# Side-chain edits to a minibinder against 5-formyltetrahydrofolate cyclo-ligase

The target is 5-formyltetrahydrofolate cyclo-ligase from Pseudomonadota: MVTTTPDTFSPSLAPTPSVPPTSRDDIRRQMRRRRRALSRAEARQAARALARQLGNSTLFLRSRHIAFYLANDGEMDLMPLIERAWAMGKHCYLPVLSPTFHNRLWFARFLPDTALAPNRFRIPEPLGRGHELRPAWSIDLMLTPLVAFDGIGNRLGMGGGFYDRTLAYLLRRDCWHKPELMGIAYEFQRQDRLPHAPWDVPLHGVATDQALHRFGK

The starting design is a helical minibinder of 66 residues: DPVTDEDVAEAIKRLQRFIDWLKNVSEADKDRLRGYIEQLRNATPEQRQGILNAARALVEELWEKN

Predicted starting complex, target first:
């Protein structure tokens, strides 16, 4: 799909950023360290604050089918928001590997009594027959964890590329409009500036424990 | 990018889960997906990606019909 100069480079042309003092890997390590330093009480308080920030938003209120993630490696815990979504009668989903396994995601219904088991990447997925499965374009709002973001919409994820591959169709000009994609992070994961990544699928914004950060379309 | 034996086994499991979920499509359409499952079981490594691509297209079609 993408290079920073999508008129496409030969692979041998230099990708520069000149080696900045703060590489992507350094940011990942710093953010992982800071997340690990949170006490259980601090993490729980932040999760409740995130649920208030995003759960009270017009975007969340109007969304009926919402894809969540389950927190891993110190990510912001979405369970308070998920519980609120269930109480509001919303249909909640977790990412699963697609039925045909193309490095892409589909989404399985997640109910309070849903049993979970790890997939081949150690990510919990809903078990059981009869769980509703749906593709990304049928989801109204999709929440994805971030490692870092800045004030103008640049971001850093943990990698794997599943969300970007799953949502690549949104980069076409035609009438694809769903889902709205919201990044999830702690406010301290905000950076002054991140390198531009033109191949990333655009976010509607980023929700944190302290704010909703919205970016232009 | 090679489709491994483990990838095939996982795809078959997930395709069966999808078929079990479908409610409003014909048995003939479900049988088309079951056909891809059988093709995957019998496929050479070189055939696997093509079968998965066709199955994906049908999965997306049947989801829309359901």
């Amino acid at each position: 799909m993408v290079t920073t100069t999508p008129d496409t480079f030969s692979p041998s042309l230099a990708p520069t950023p000149s080696v900045p003092p703060t590489s992507r890997d350094d940011i990942r390590r710093q953010m992982r360290r800071r997340r690990r330093a949170l006490s259980r009480a601090e993490a729980r308080q932040a999760a409740r604050a995130l649920a208030r920030q995003l759960g009270n938003s017009t975007l969340f209120l109007r969304s009926r089918h919402i894809a969540f993630y389950l927190a891993n490696d110190g990510e912001m815990d979405l369970m308070p928001l998920i519980e609120r979504a269930w109480a509001m009668g919303k249909h909640c989903y977790l990412p699963v590997l697609s039925p045909t396994f193309h490095n892409r995601l589909w989404f399985a219904r997640f109910l309070p009594d849903t049993a979970l088991a790890p997939n081949r990447f150690r990510i919990p997925e809903p078990l059981g027959r009869g769980h509703e499965l749906r593709p990304a374009w049928s989801i109204d709002l999709m929440l994805t964890p971030l490692v870092a973001f800045d004030g103008i919409g640049n971001r850093l994820g943990m990698g794997g590329g599943f969300y970007d591959r799953t949502l690549a169709y949104l980069l076409r000009r035609d009438c694809w409009h769903k889902p709205e994609l919201m990044g999830i992070a702690y406010e301290f994961q905000r950076q002054d500036r991140l390198p531009h990544a033109p191949w990333d699928v655009p976010l509607h914004g980023v929700a944190t424990d302290q704010a909703l950060h919205r970016f232009g379309k | 990018d090679p489709v491994t034996d483990e990838d095939v086994a996982e795809a078959i499991k997930r395709l069966q889960r999808f078929i079990d979920w479908l409610k409003n499509v014909s048995e003939a359409d479900k049988d088309r997906l079951r056909g891809y499952i059988e093709q995957l079981r019998n496929a050479t490594p070189e055939q696997r990606q093509g079968i998965l691509n066709a199955a994906r297209a049908l999965v997306e079609e049947l989801w829309e019909k359901n």

The site on the target consists mostly of loops. One stretch, from Val96 to His102, presents Pro99, Thr100 and Phe101, with Trp106 on a nearby strand. Another, from Asn119 to Pro135, carries the charged residues Arg120, Glu125, Arg129 and Glu132 as well as Leu133, and leads into a helix bearing Trp137 and Ser138.

All structures and binding outcomes described here are predicted, and none has been measured. Each mutant is compared with the baseline, meaning the best design up to that point.

## 1. Arg17Tyr

Arg17Tyr, in helix 1 of the binder, is computed to be unfavorable. A flexible cation gives way to an aromatic ring, but neither the starting design nor the mutant can be placed reliably on the target, so contacts cannot explain the result.

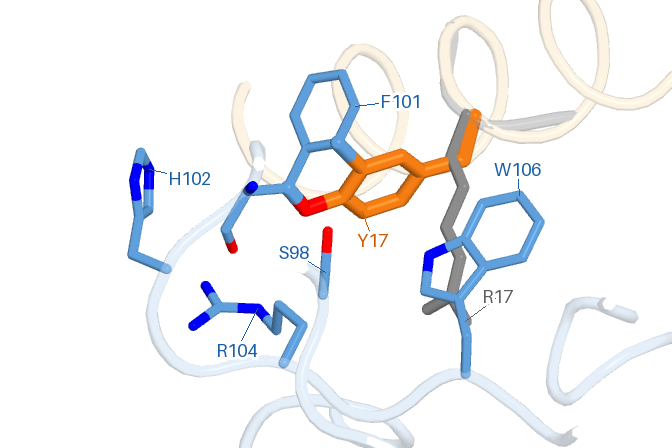
Arg17Tyr with the old binder laid onto the new pose, showing the old side chain in gray, the new one in orange, and target Ser98, Phe101, His102, Arg104 and Trp106 in blue. Only one of the repeated predictions is pictured each time, with dashes for its possible hydrogen bonds; the text follows the consensus of the predictions, so the two can differ.

## 2. Asp20Leu

Computed binding goes down with Asp20Leu. The edit trades a carboxylate on helix 1 for a hydrophobic group. The binding mode is uncertain both before and after, which leaves the cause open.

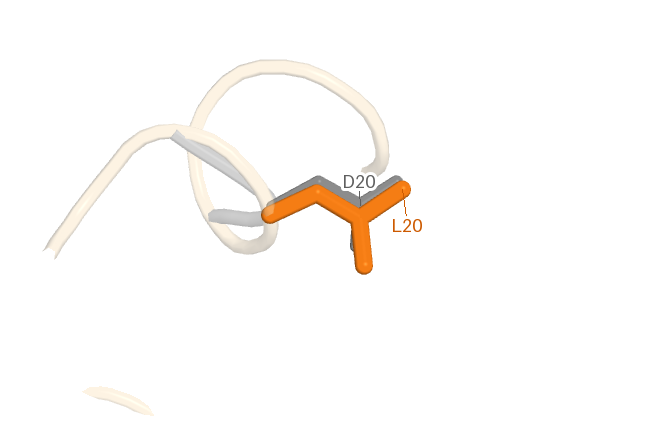
Asp20Leu with the old binder laid onto the new pose, and no target residue near enough to be drawn.

## 3. Glu60Leu

In helix 3, Glu60Leu lowers computed binding. Replacing this acid with leucine leaves the binder without a dependable pose, and the loss cannot be traced to a particular contact.

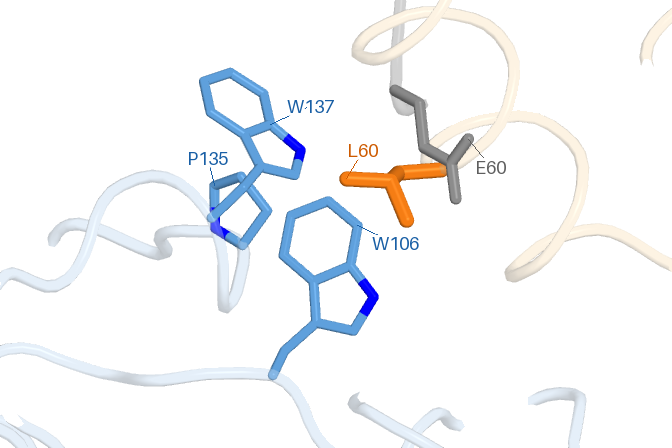
Glu60Leu beside target Trp106, Pro135 and Trp137.

## 4. Arg17Lys

The conservative edit Arg17Lys is computed to be unfavorable, so the starting design remains the baseline. Since lysine keeps the charge and still falls short, as tyrosine does, arginine's reach or its guanidinium group may matter. There is no trustworthy pose against which to check this.

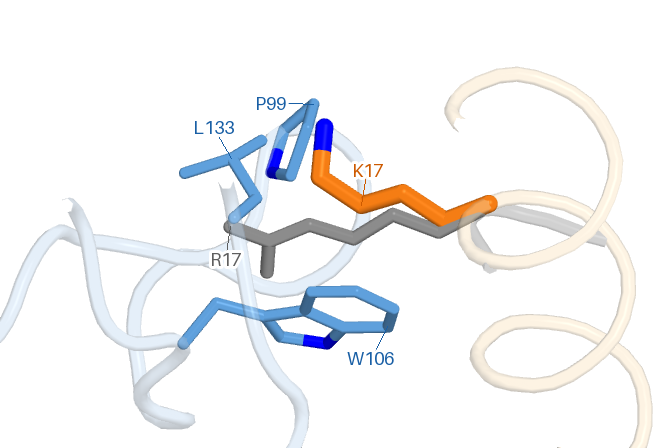
Arg17Lys near target Pro99, Trp106 and Leu133, with the old binder laid onto the new pose.

## 5. Glu10Asp

With Glu10Asp, computed binding goes up sharply, and the mutant becomes the baseline. The binder, previously unsettled, now adopts a well-defined pose in which Asp10 on helix 1 rests against target Arg120.

Both side chains are negatively charged, and they differ by a single methylene group. The benefit is therefore likely to be geometric: the shorter, less flexible acid may fit beside the arginine while letting the rest of the helix approach the target.

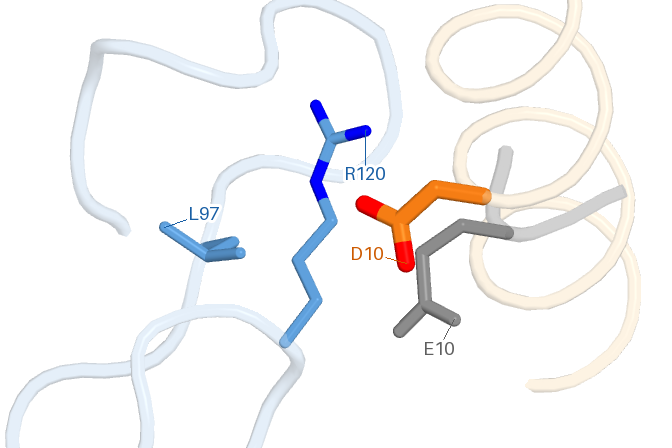
Glu10Asp with target Leu97 and Arg120.

## 6. Arg56Ile

Arg56Ile is computed to be strongly unfavorable. In the baseline, Arg56 on helix 3 lies against target Thr100 and Phe101, whereas the mutant has no reliable placement. Isoleucine might seem a good partner for phenylalanine, but it branches next to the backbone, and that rigid bulk may fit poorly against the loop.

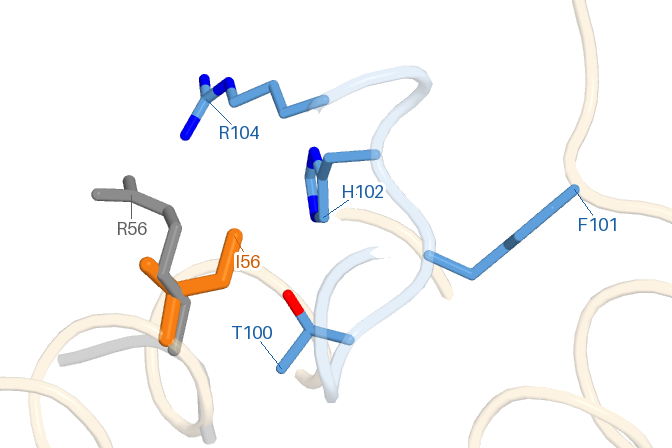
Arg56Ile with target Thr100, Phe101, His102 and Arg104.

## 7. Glu64Leu

Computed binding is essentially unchanged by Glu64Leu, and the edit is not kept. Glu64, near the end of helix 3, only grazes target Trp137, while leucine sits against it. Binder Trp63 also gains contact with Trp137, and binder Asn53 with target Phe101. These additions bring no clear predicted benefit.

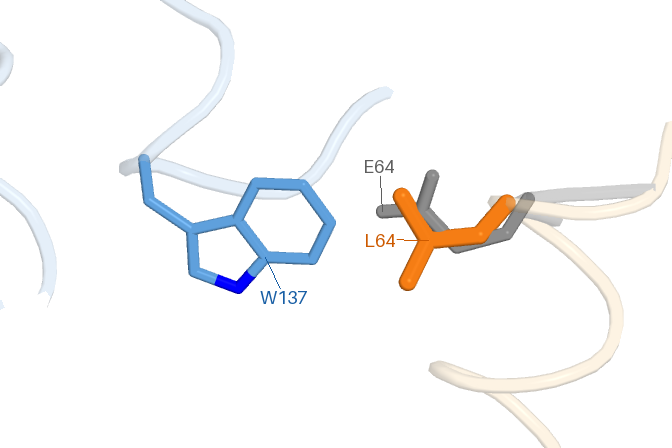
Glu64Leu next to target Trp137.

## 8. Glu60Phe

Glu60Phe brings computed binding down. Binder Glu60 contacts target Trp137, and phenylalanine reaches both Trp137 and Trp106, so the contacts alone do not account for the loss. Leucine is also unfavorable here, which suggests that the position suits a polar side chain despite its aromatic neighbors.

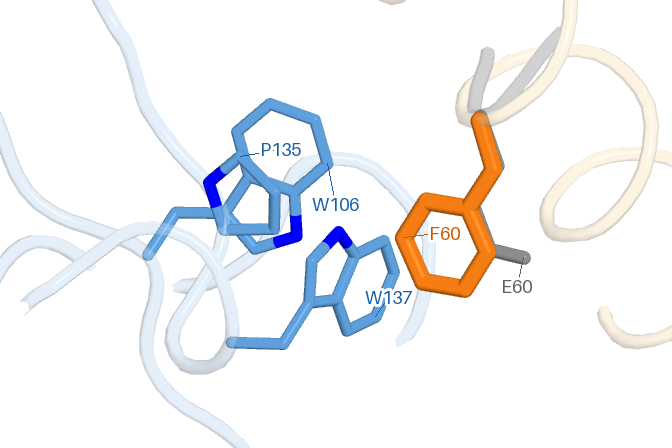
Glu60Phe among target Trp106, Pro135 and Trp137.

## 9. Phe18Ile

A large drop in computed binding follows Phe18Ile. Phe18 on helix 1 meets target Trp106 in the baseline, and with isoleucine the pose becomes uncertain. The shorter, branched side chain is still hydrophobic, but probably cannot replace the contact between the two aromatic rings.

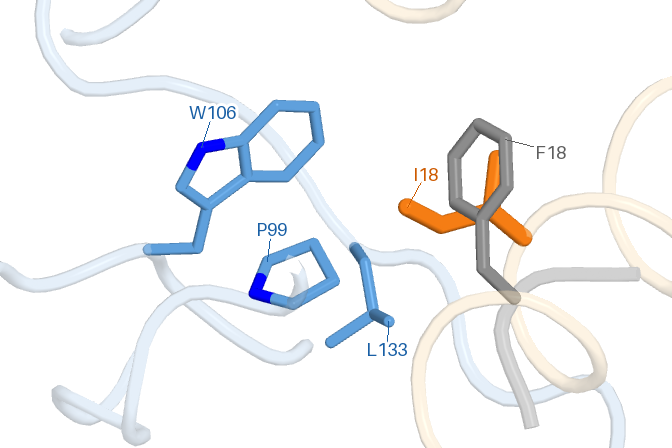
Phe18Ile with target Pro99, Trp106 and Leu133.

## 10. Trp63Met

Trp63Met is computed to be highly unfavorable. Trp63 on helix 3 nestles among target Trp106, Arg134, Pro135 and Ser138 and forms a hydrogen bond to the backbone of Leu133. Methionine has neither the broad ring nor its NH donor, a plausible reason why the mutant no longer docks convincingly.

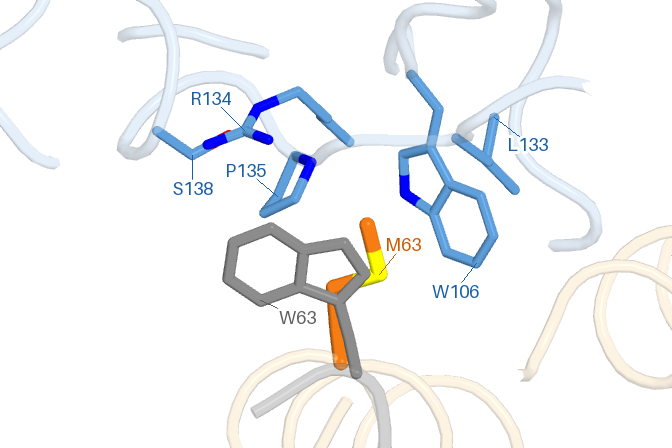
Trp63Met with target Trp106, Leu133, Arg134, Pro135 and Ser138.

## 11. Arg56Ser

Computed binding goes up with Arg56Ser, making Glu10Asp/Arg56Ser the baseline. Serine retains arginine's contacts with target Thr100 and Phe101. In addition, binder Leu52 now meets Phe101, and binder Val59 meets Pro99.

A small side chain may let helix 3 settle closer to this loop. Serine is small and arginine can bend aside, whereas isoleucine holds its bulk near the backbone, which would fit the order of all three.

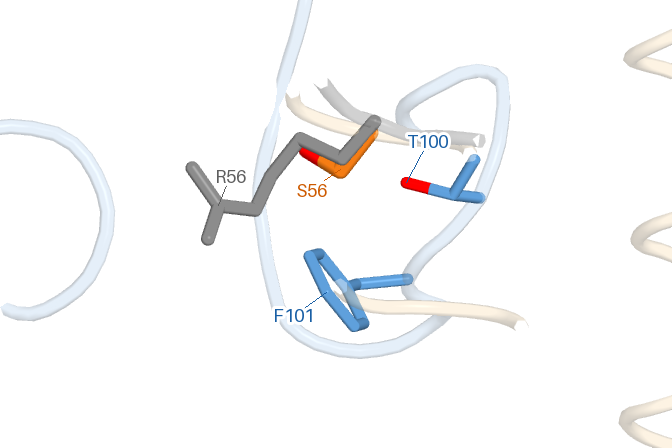
Arg56Ser beside target Thr100 and Phe101.

## 12. Asp7Glu

Asp7Glu, in helix 1, is computed to be unfavorable. Either acid touches target His102 and forms a salt bridge with Arg120. Glutamate adds a hydrogen bond to His102, and binder Ser56 gains one to target Thr100, but the contacts of binder Leu52 with Phe101 and Val59 with Pro99 disappear. The longer acid may shift the binder, costing more in packing than the hydrogen bonds return.

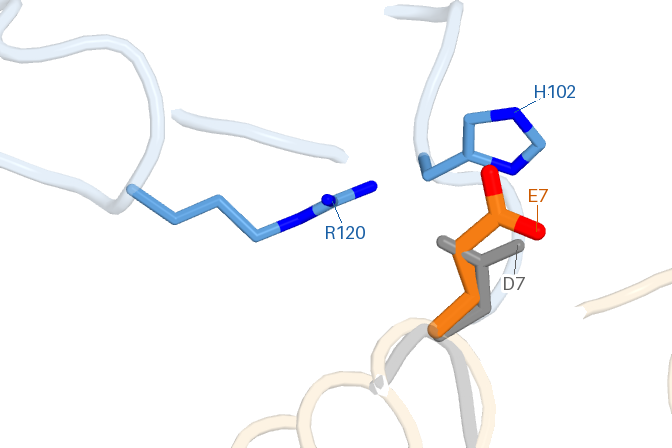
Asp7Glu with target His102 and Arg120.

## 13. Asp10Leu

Computed binding falls steeply with Asp10Leu. Binder Asp10 adjoins target Arg120, while the leucine mutant cannot be positioned with confidence. Taken with the glutamate result, this suggests that the position needs both short length and a polar, probably acidic, group.

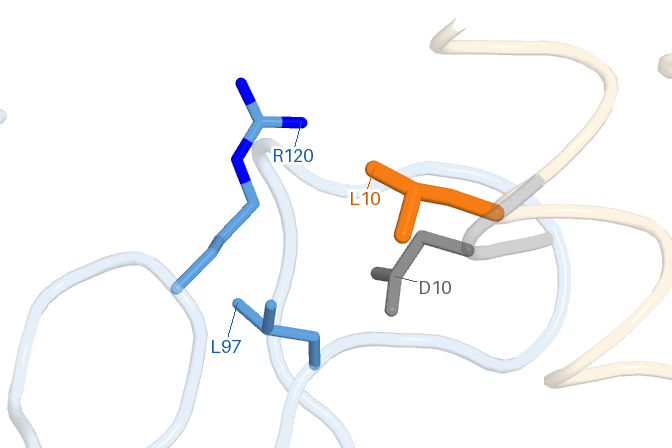
Asp10Leu near target Leu97 and Arg120.

## 14. Glu64Leu

On the baseline that now contains Ser56, Glu64Leu is computed to be about neutral and is not carried forward. Leucine again turns a marginal contact with target Trp137 into a fuller one. Binder Trp63 also reaches Trp137, and binder Asp10 forms a salt bridge with target Arg120. A neutral result in both backgrounds suggests that position 64 is peripheral.

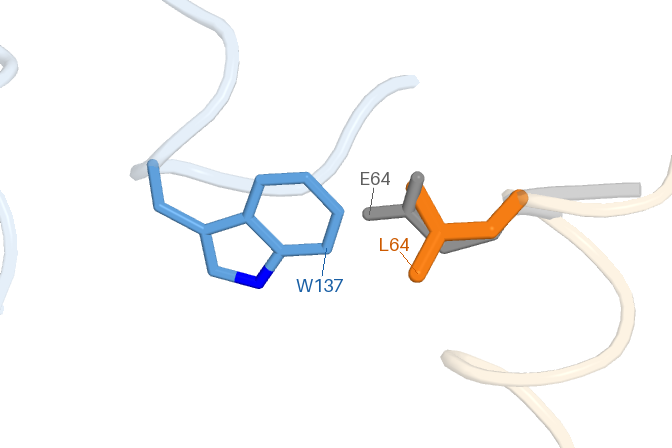
Glu64Leu alongside target Trp137.

## 15. Phe18Ile

Phe18Ile, made in the Ser56 background, sends computed binding far down. This time the mutant has an interpretable pose. Phenylalanine contacts target Pro99 and Trp106, whereas isoleucine keeps Pro99 and exchanges Trp106 for Leu133. Binder Val59 also loses Pro99, while binder Trp21 picks up target His131. The pattern supports the inference that reaching Trp106 is an important part of the ring's role.

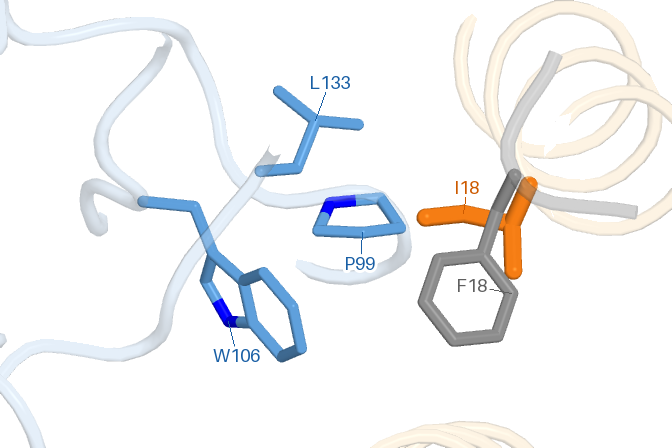
Phe18Ile among target Pro99, Trp106 and Leu133.

## 16. Trp63Leu

Trp63Leu is computed to be very unfavorable. Tryptophan fits against target Trp106, Arg134, Pro135 and Ser138 and bonds to the Leu133 backbone, but leucine leaves the binding mode unresolved. As with methionine, hydrophobicity alone appears insufficient. Neither edit separates the value of the ring from that of its hydrogen bond.

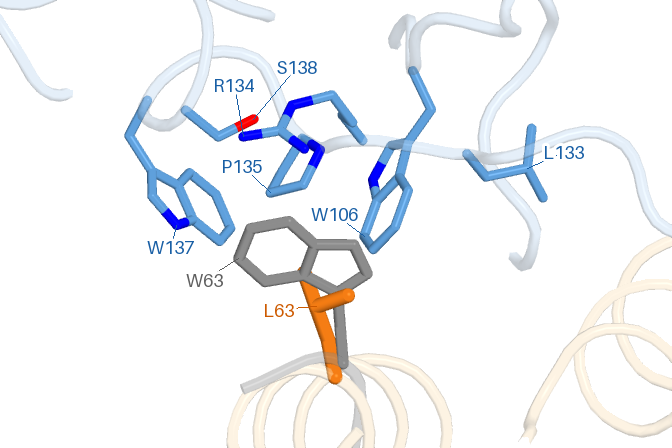
Trp63Leu laid onto the earlier design's pose, with target Trp106, Leu133, Arg134, Pro135, Trp137 and Ser138.

## 17. Trp21Phe

Trp21Phe is computed to be favorable and joins the baseline. Trp21 on helix 1 lies against target Gly130 and Glu132, while phenylalanine contacts Glu132 and the hydrophobic Leu133. Along the same helix, Asp10 gains a salt bridge with target Arg120, and Arg17 a hydrogen bond to the backbone of target Pro126. The smaller ring may seat the whole helix better.

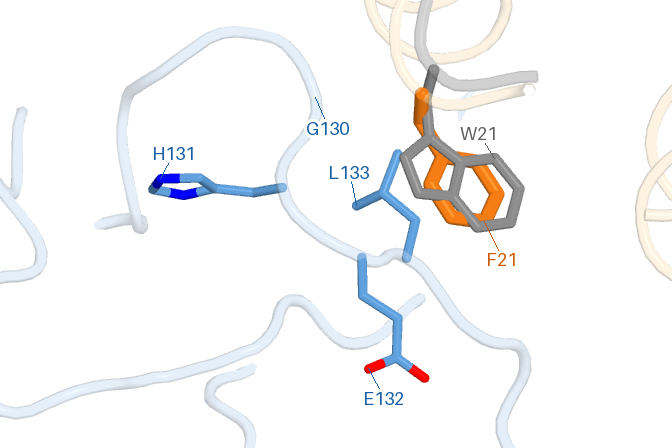
Trp21Phe with target Gly130, His131, Glu132 and Leu133.

## 18. Phe21Leu

Computed binding stays about level with Phe21Leu, so the baseline keeps phenylalanine. Leucine holds the contact with target Leu133 and swaps Glu132 for Gly130, while binder Ala11 comes against target Thr100. An aromatic ring seems unnecessary here, provided a medium-sized hydrophobic group reaches Leu133.

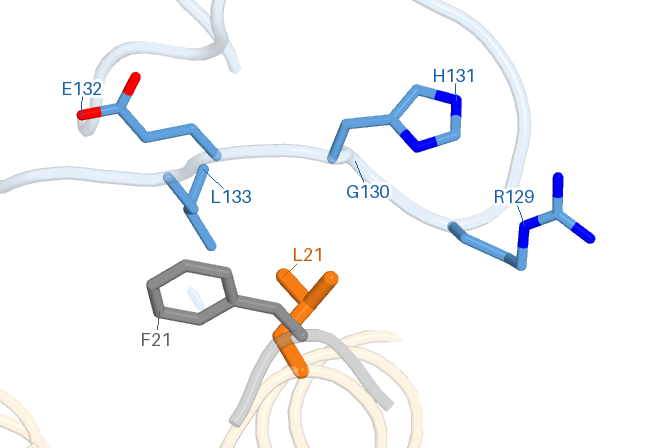
Phe21Leu with target Arg129, Gly130, His131, Glu132 and Leu133.

## The resulting design and the target's preferences

The best design overall is Glu10Asp/Trp21Phe/Arg56Ser, which has a confidently modelled interface and far better predicted binding than the start.

Its sequence is: DPVTDEDVADAIKRLQRFIDFLKNVSEADKDRLRGYIEQLRNATPEQRQGILNAASALVEELWEKN

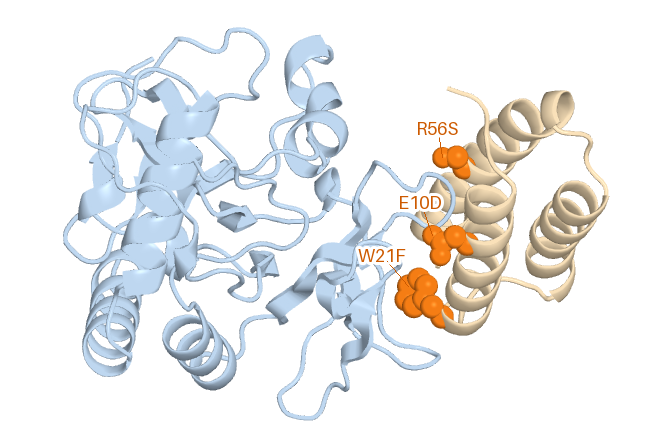
The whole final complex, with the target in pale blue, the binder in pale orange, and the side chains that differ from the start as orange spheres.

The predictions favor a binder that engages the site through helices 1 and 3, with aromatic anchors at positions 18 and 63. Binder Phe18 contacts target Pro99, Trp106 and Leu133, and binder Trp63 meets Trp106 and the segment around Pro135 while hydrogen bonding to the Leu133 backbone. Every aliphatic replacement tried at these positions carries a large computed penalty.

Near target Arg120, the predictions favor short acids. Binder Glu6, Asp7 and Asp10 all form salt bridges with it, and aspartate is preferred to glutamate at position 7 and especially at 10. Binder Arg17, which bonds to the target backbone, is preferred to lysine or tyrosine, at least in the starting design. Binder Arg14 pairs with target Glu125, and binder Leu15, Leu52 and Val59 cover Pro99 and Thr100, although no edit tests their importance.

Beside the target's loops, moderate or small side chains are predicted to serve best: phenylalanine or leucine over tryptophan at binder position 21, and serine over arginine or, above all, isoleucine at 56. The predictions also argue against exchanging the binder's acids for hydrophobic residues to gain contact. Such edits lower computed binding at positions 10, 20 and 60, and make no appreciable difference at 64.